Interviewer: A phenylalanine on a strand of our target, lactoylglutathione lyase, meets both helices of a 64-residue minibinder.

The target is: MTVLNCVHHINFIVADIDAAVEAYQSTLGLGPFEYEELPQRGVATARARVGDAWIVLVSPHDEHSVAGRHLKDHGEGFFLLSFGVDNLDQAVAEFAQRGVTPIESSARSGILGWRVADLETEDSLSVRFHLTQAD

The starting binder is: SEAELARINRRYRALLIRLIRYLQLAGQFPRGSPDNLRTFGLIVSVHQEMVRVQRERRAVEAAS

The two are predicted to dock like this:
């Protein structure tokens, strides 16, 4: 059984990427931030390393994107926590045997080239299940 | 109300600060060591509380 024993990254939705980077740097001492535009997802991103994990700030350019709808409906804040696994394909298969299946197709290339998988989310768990292949 | 939202936002900010400190702390221990696993548990617990606080904020905003 693959064990969820680390956090790979945590995404936060922000309105203005530059203002957010400045606030996270000044308030929490995070940085340096690495910027990346993701046109196909309609977002700008900035990530900073924290311990062995990443904090990823996500600013939507497209208000109809997933991030854009979240910002409009819920405001800025916590969006997603991703658990790191050693072998993503194995982990997905093991969760499927327990009845937890991917929301979309299996492992895909995500932000910054990370291989990720979204798992079926149930309201009772209070956590979006997202897996990322450990480096 | 504005007062209730301000309280919720202060709680959220306090949780965010704690989350960052726990992420930093986890990185100081070998992966899988007892201290690393304990810190991982604290991160998950803080994360669950942040989700709860954000749901509370949404409910207060919807009632306004």
């Amino acid at each position: 059984m693959t064990v969820l024993n680390c956090v790979h990254h945590i995404n936060f939705i922000v309105a203005d990427i530059d203002a957010a980077v400045e606030a996270y740097q000044s308030t929490l001492g995070l940085g340096p931030f690495e910027y990346e535009e993701l046109p196909q997802r309609g977002v700008a991103t900035a990530r900073a390393r924290v311990g062995d994990a990443w904090i990823v700030l996500v600013s939507p350019h497209d208000e109809h994107s997933v991030a854009g709808r979240h910002l409009k409906d819920h405001g800025e804040g916590f969006f997603l926590l991703s658990f790191g696994v050693d072998n993503l394909d194995q982990a997905v298969a093991e969760f499927a045997q327990r009845g937890v299946t991917p929301i979309e197709s299996s492992a895909r290339s995500g932000i910054l080239g990370w291989r990720v998988a979204d798992l079926e989310t149930e309201d009772s768990l209070s956590v979006r299940f997202h897996l990322t292949q450990a480096d | 109300s504005e007062a209730e939202l301000a309280r919720i936002n202060r709680r959220y900010r306090a949780l965010l600060i704690r989350l960052i400190r726990y992420l930093q702390l986890a990185g100081q221990f070998p992966r899988g060591s007892p201290d690393n696993l304990r810190t991982f548990g604290l991160i998950v617990s803080v994360h669950q509380e942040m989700v709860r606080v954000q749901r509370e904020r949404r409910a207060v905003e919807a009632a306004s």

How do we judge edits around that residue, F78, and beyond?

Designer: Against the reference, the best design so far. Every structure and binding effect is a computational prediction, not a measurement.

Interviewer: Categorise the first trial: L to S at position 16 and Q to E at 24.

Designer: Predicted to be strongly affinity-reducing. In the first helix, L16 rests against the target's F12, Y24 and L28, and Q24 against its V50. The variant has no reliable pose; polar serine probably suits that greasy patch poorly.

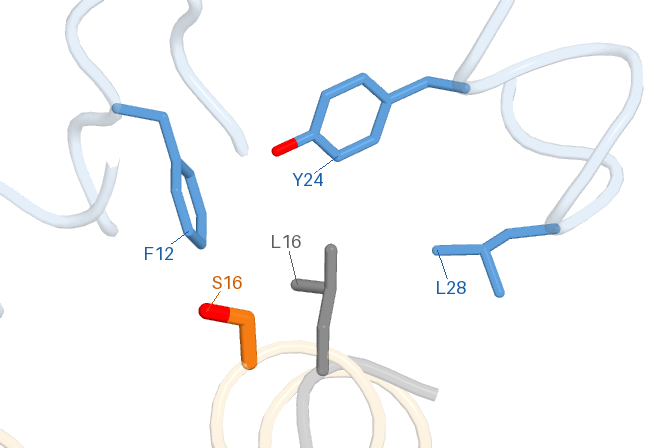
L to S at 16, with the old side chain gray, the new orange, and target F12, Y24 and L28 blue. These views use one predicted model apiece and draw its polar contacts as dashes; the text goes by what most predictions agree on, which may be fewer bonds.

Interviewer: Verdict on G to Q at 27, Q to N at 54 and R to I at 58?

Designer: Very detrimental, as modelled. G27 grazes target G51 and D52. In the second helix, Q54 hydrogen-bonds to the target's F78 backbone and R58 to its H74. With no dependable pose, the cause stays unclear.

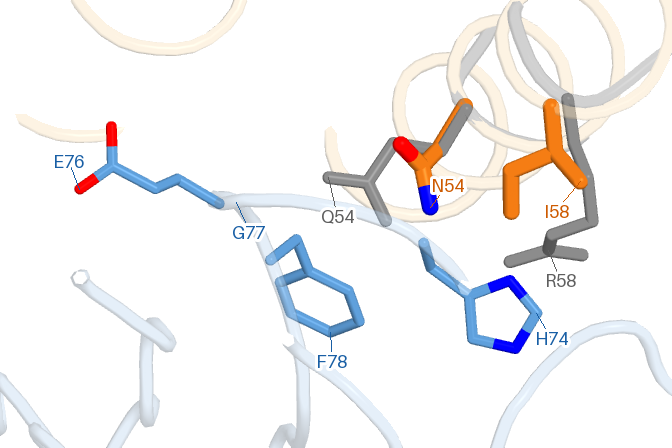
Q to N at 54 and R to I at 58, overlaid on the earlier pose near target H74 and F78.

Interviewer: With R to M at 31, F to Y at 40 and R to A at 58, does it lose affinity?

Designer: Yes, predicted affinity falls. F40 lies across target L4, N5, C6, V7 and F83; tyrosine retains only C6 and V7. Methionine in the binder's loop loosens contact with target C6, and alanine gives up H74. Any of these could contribute.

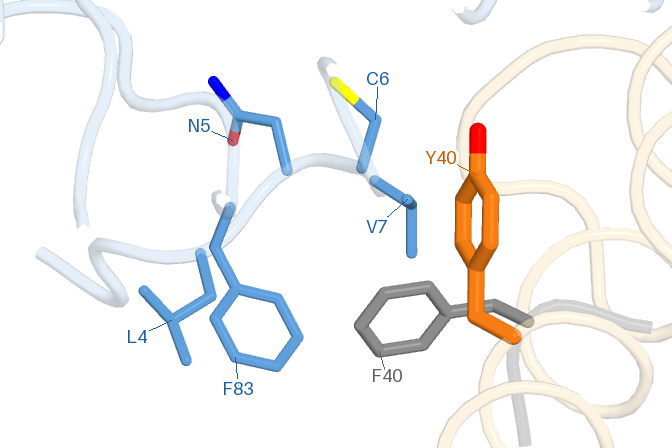
F to Y at 40, beside target L4, N5, C6, V7 and F83.

Interviewer: Where does the binder stand with L to M at 19, L to P at 23 and R to K at 58?

Designer: Far behind the reference in predicted binding, with no credible pose. L19 ordinarily touches target I10, and L23 target V7, V50 and I55. Helix-breaking proline is my suspect, though it isn't tested alone.

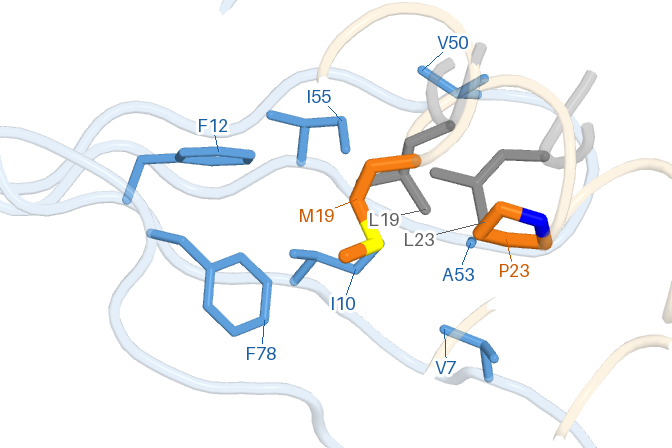
L to P at 23 and L to M at 19, near target V7, I10, V50 and I55.

Interviewer: Imagine L to Q at 16 and Q to M at 24. How does affinity compare?

Designer: Much lower, computationally. Methionine adds target L28 and L30, but glutamine leaves target Y24 and L28 for G77 and F78. The binder's I20 also loses target I55, suggesting a disturbed hydrophobic fit.

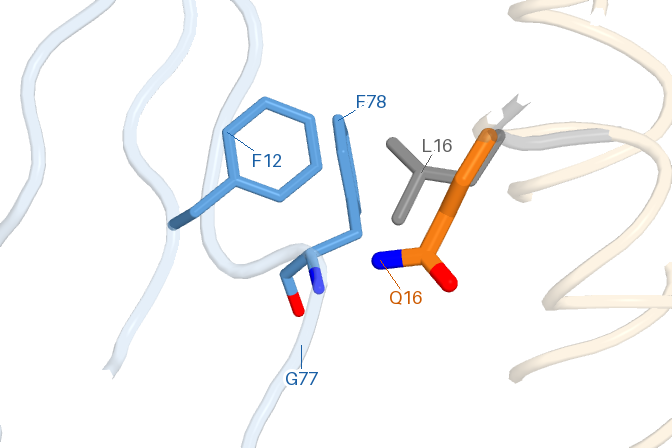
L to Q at 16, with the old binder overlaid on the new pose near target F12, G77 and F78.

Interviewer: Categorise F to W at 40 with V to N at 51.

Designer: Sharply affinity-reducing, by prediction. Tryptophan keeps phenylalanine's partners, while asparagine trades contact with target F78 for a hydrogen bond to the S126 backbone. The binder's R58 loses its bond to H74. Ring bulk or lost nonpolar contact could be responsible.

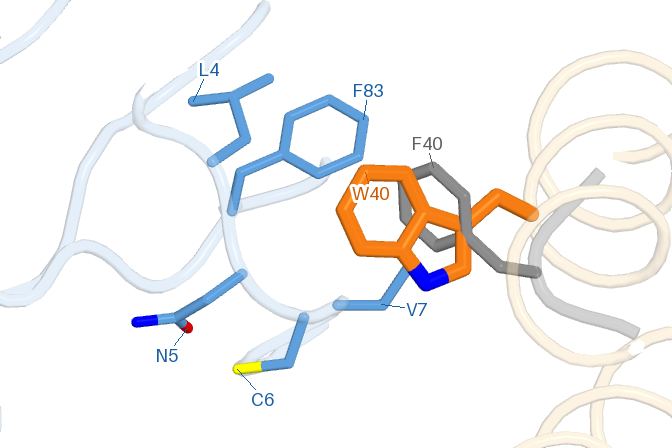
F to W at 40, against target L4, N5, C6, V7 and F83.

Interviewer: Verdict on R to L at 31, M to F at 50 and R to I at 58?

Designer: Heavily detrimental to predicted binding. The original residues touch target C6, F12 and H74 respectively. No trustworthy pose emerges to explain the loss, and the starting design remains the reference.

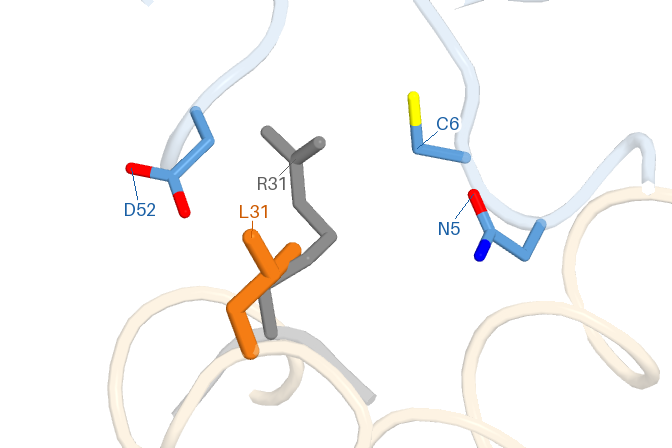
R to L at 31, overlaid on the earlier pose near target N5, C6 and D52.

Interviewer: Does R to K at 31, N to R at 36 and A to R at 62 cost affinity?

Designer: No, it gains predicted affinity, and all three edits carry forward. Where N36 only skims target N5, arginine bonds to its backbone and forms a salt bridge with target D52. R62 reaches the target's K72 backbone, which alanine cannot, and lysine shifts from C6 to N5. Long, positive side chains plausibly secure the site's edges.

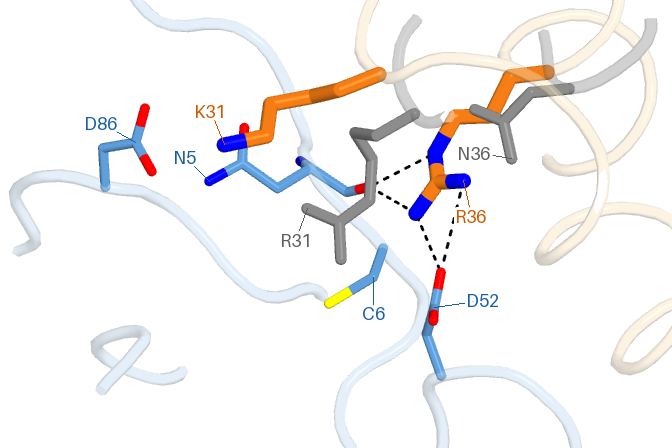
R to K at 31 and N to R at 36, near target N5, C6 and D52.

Interviewer: Where do L to N at 16, Q to F at 24 and Q to N at 54 leave it?

Designer: Far behind the new reference, as computed. N16 only brushes leucine's partners, and N54 bonds to the target's E76 backbone instead of F78's. Phenylalanine adds target G51, apparently too little compensation.

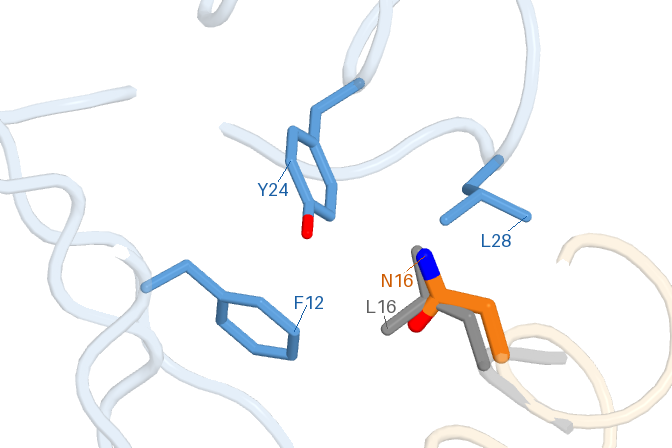
L to N at 16, facing target F12, Y24 and L28.

Interviewer: Imagine L to W at 16 and R to F at 62. What happens to affinity?

Designer: It is predicted to drop. Tryptophan adds target I55, but the binder's I17 and I20 lose L28 and I55 respectively, and its Y12 loses a bond to F78, suggesting crowding. Phenylalanine also forfeits the K72 bond.

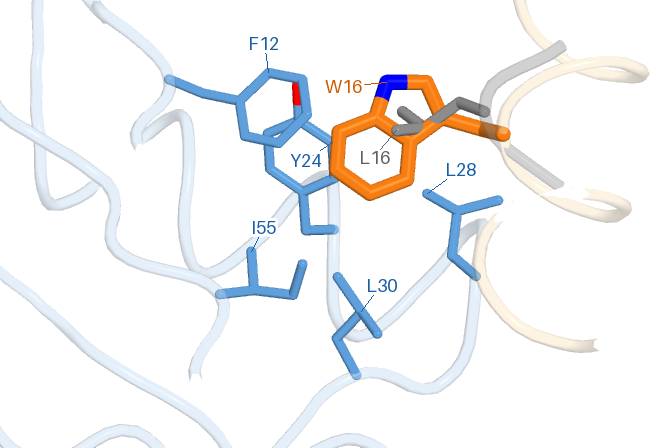
L to W at 16, among target F12, Y24, L28 and I55.

Interviewer: Categorise I to L at 20 with H to A at 47.

Designer: Affinity-enhancing in the prediction, so both join the reference. Leucine keeps target L28, V50 and I55 but drops L30; alanine keeps F78 and V127 but drops L81. Those losses don't explain the gain. Both residues favor helices, and removing polar histidine may suit the nonpolar surroundings.

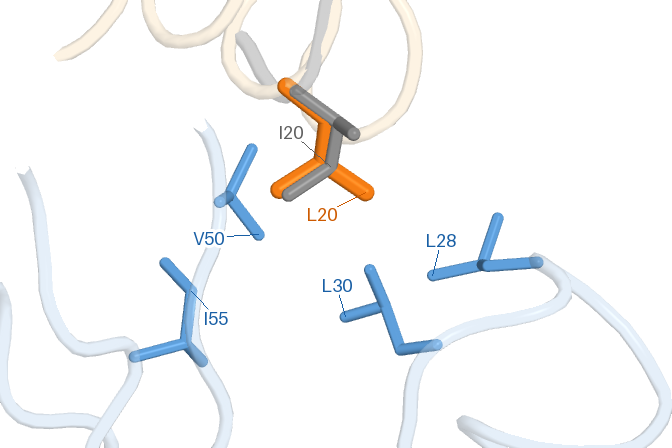
I to L at 20, near target L28, L30, V50 and I55.

Interviewer: Verdict on Q to E at 48 and V to I at 51?

Designer: Neutral, as modelled, so neither is kept. Glutamate loses glutamine's bond to the target's L125 backbone but still touches V127. Isoleucine swaps target S126 for V127 while holding F78, a conservative exchange.

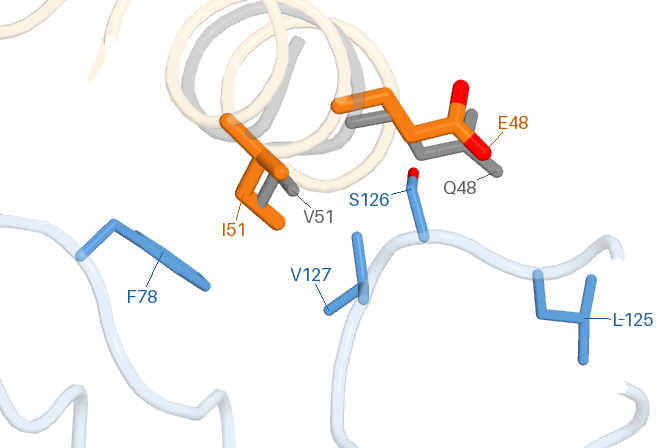
V to I at 51 and Q to E at 48, near target F78, L125 and V127.

Interviewer: Is affinity lost with K to E at 31 and R to D at 36?

Designer: Yes, a large predicted loss. Aspartate surrenders the bonds to target N5 and D52, and glutamate scarcely reaches N5. Reversing both charges near acidic D52 probably turns attraction into repulsion.

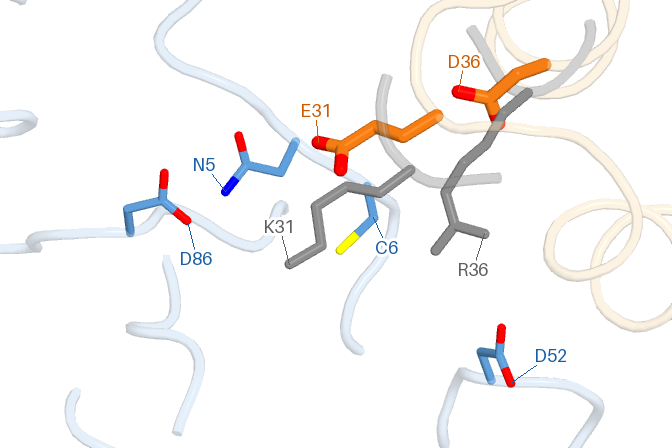
R to D at 36 and K to E at 31, near target N5 and D52.

Interviewer: Where does it stand with Y to F at 12, F to N at 40 and R to A at 62?

Designer: Level with the reference in predicted binding, and not adopted. Position 12 loses its bond to target F78, and 62 its bonds to K72 and D73. Asparagine gives up most of the ring's contacts but bonds to the target's L4 backbone. The binder's L19 and L23 gain target F12 and I55, perhaps compensating.

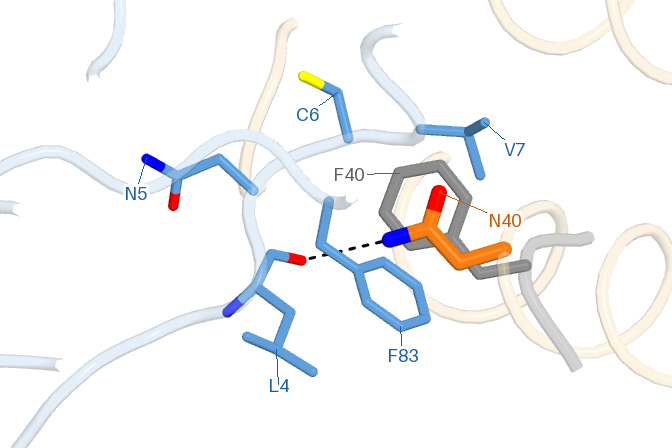
F to N at 40, beside target L4, C6 and F83.

Interviewer: Imagine G to A at 27, Q to E at 28 and V to T at 51. How does that compare?

Designer: Comparable predicted affinity; the reference stays. Alanine meets target G51, position 28 has no lasting contact either way, and threonine loosens the hold on target F78. Small gains and losses may cancel.

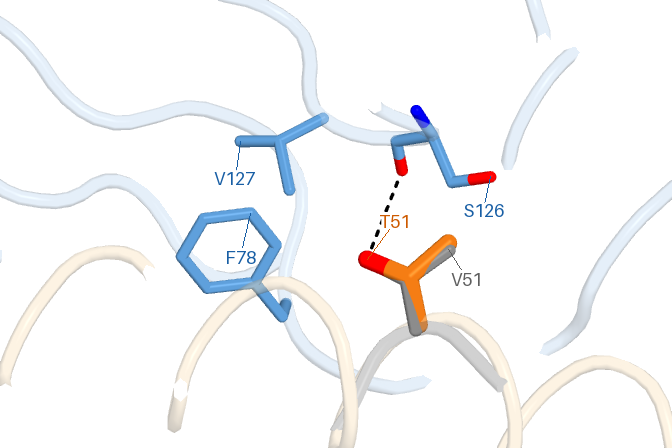
V to T at 51, near target F78, S126 and V127.

Interviewer: Categorise I to L at 17 with R to M at 55.

Designer: Predicted affinity-neutral, and neither is retained. Leucine touches target L28 as isoleucine does, and methionine loses only a glancing contact with target S126.

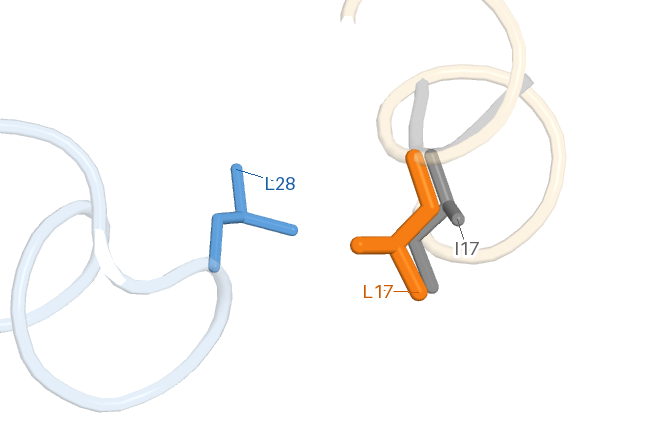
I to L at 17, against target L28.

Interviewer: Which design is best overall?

Designer: The one carrying K31, R36, R62, L20 and A47, predicted to bind far better than the start.

Its sequence is: SEAELARINRRYRALLIRLLRYLQLAGQFPKGSPDRLRTFGLIVSVAQEMVRVQRERRAVERAS

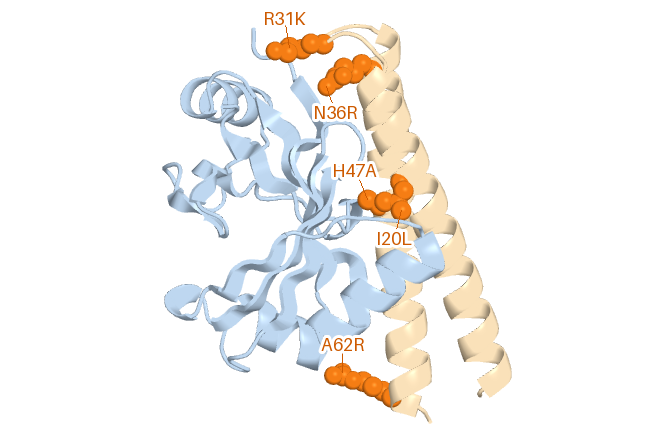
The final complex, with the target pale blue, the binder pale orange, and side chains differing from the start as orange spheres.

Interviewer: What does this target want?

Designer: The predictions favor leucines at binder positions 16, 19, 20 and 23 against the target's hydrophobic strands and helix. Around target F78, they favor alanine at 47, valine or a similar shape at 51, and glutamine at 54. At the edges, they favor lysine at 31, arginine at 36 beside target D52, and arginine at 58 by target K72 to H74. Binder Y12, F40 and R62 contribute contacts but appear replaceable together.

Since edits come in groups, individual preferences are inferences. The predictions argue against polar or oversized residues at 16, proline within the first helix, and negative charges at 31 and 36.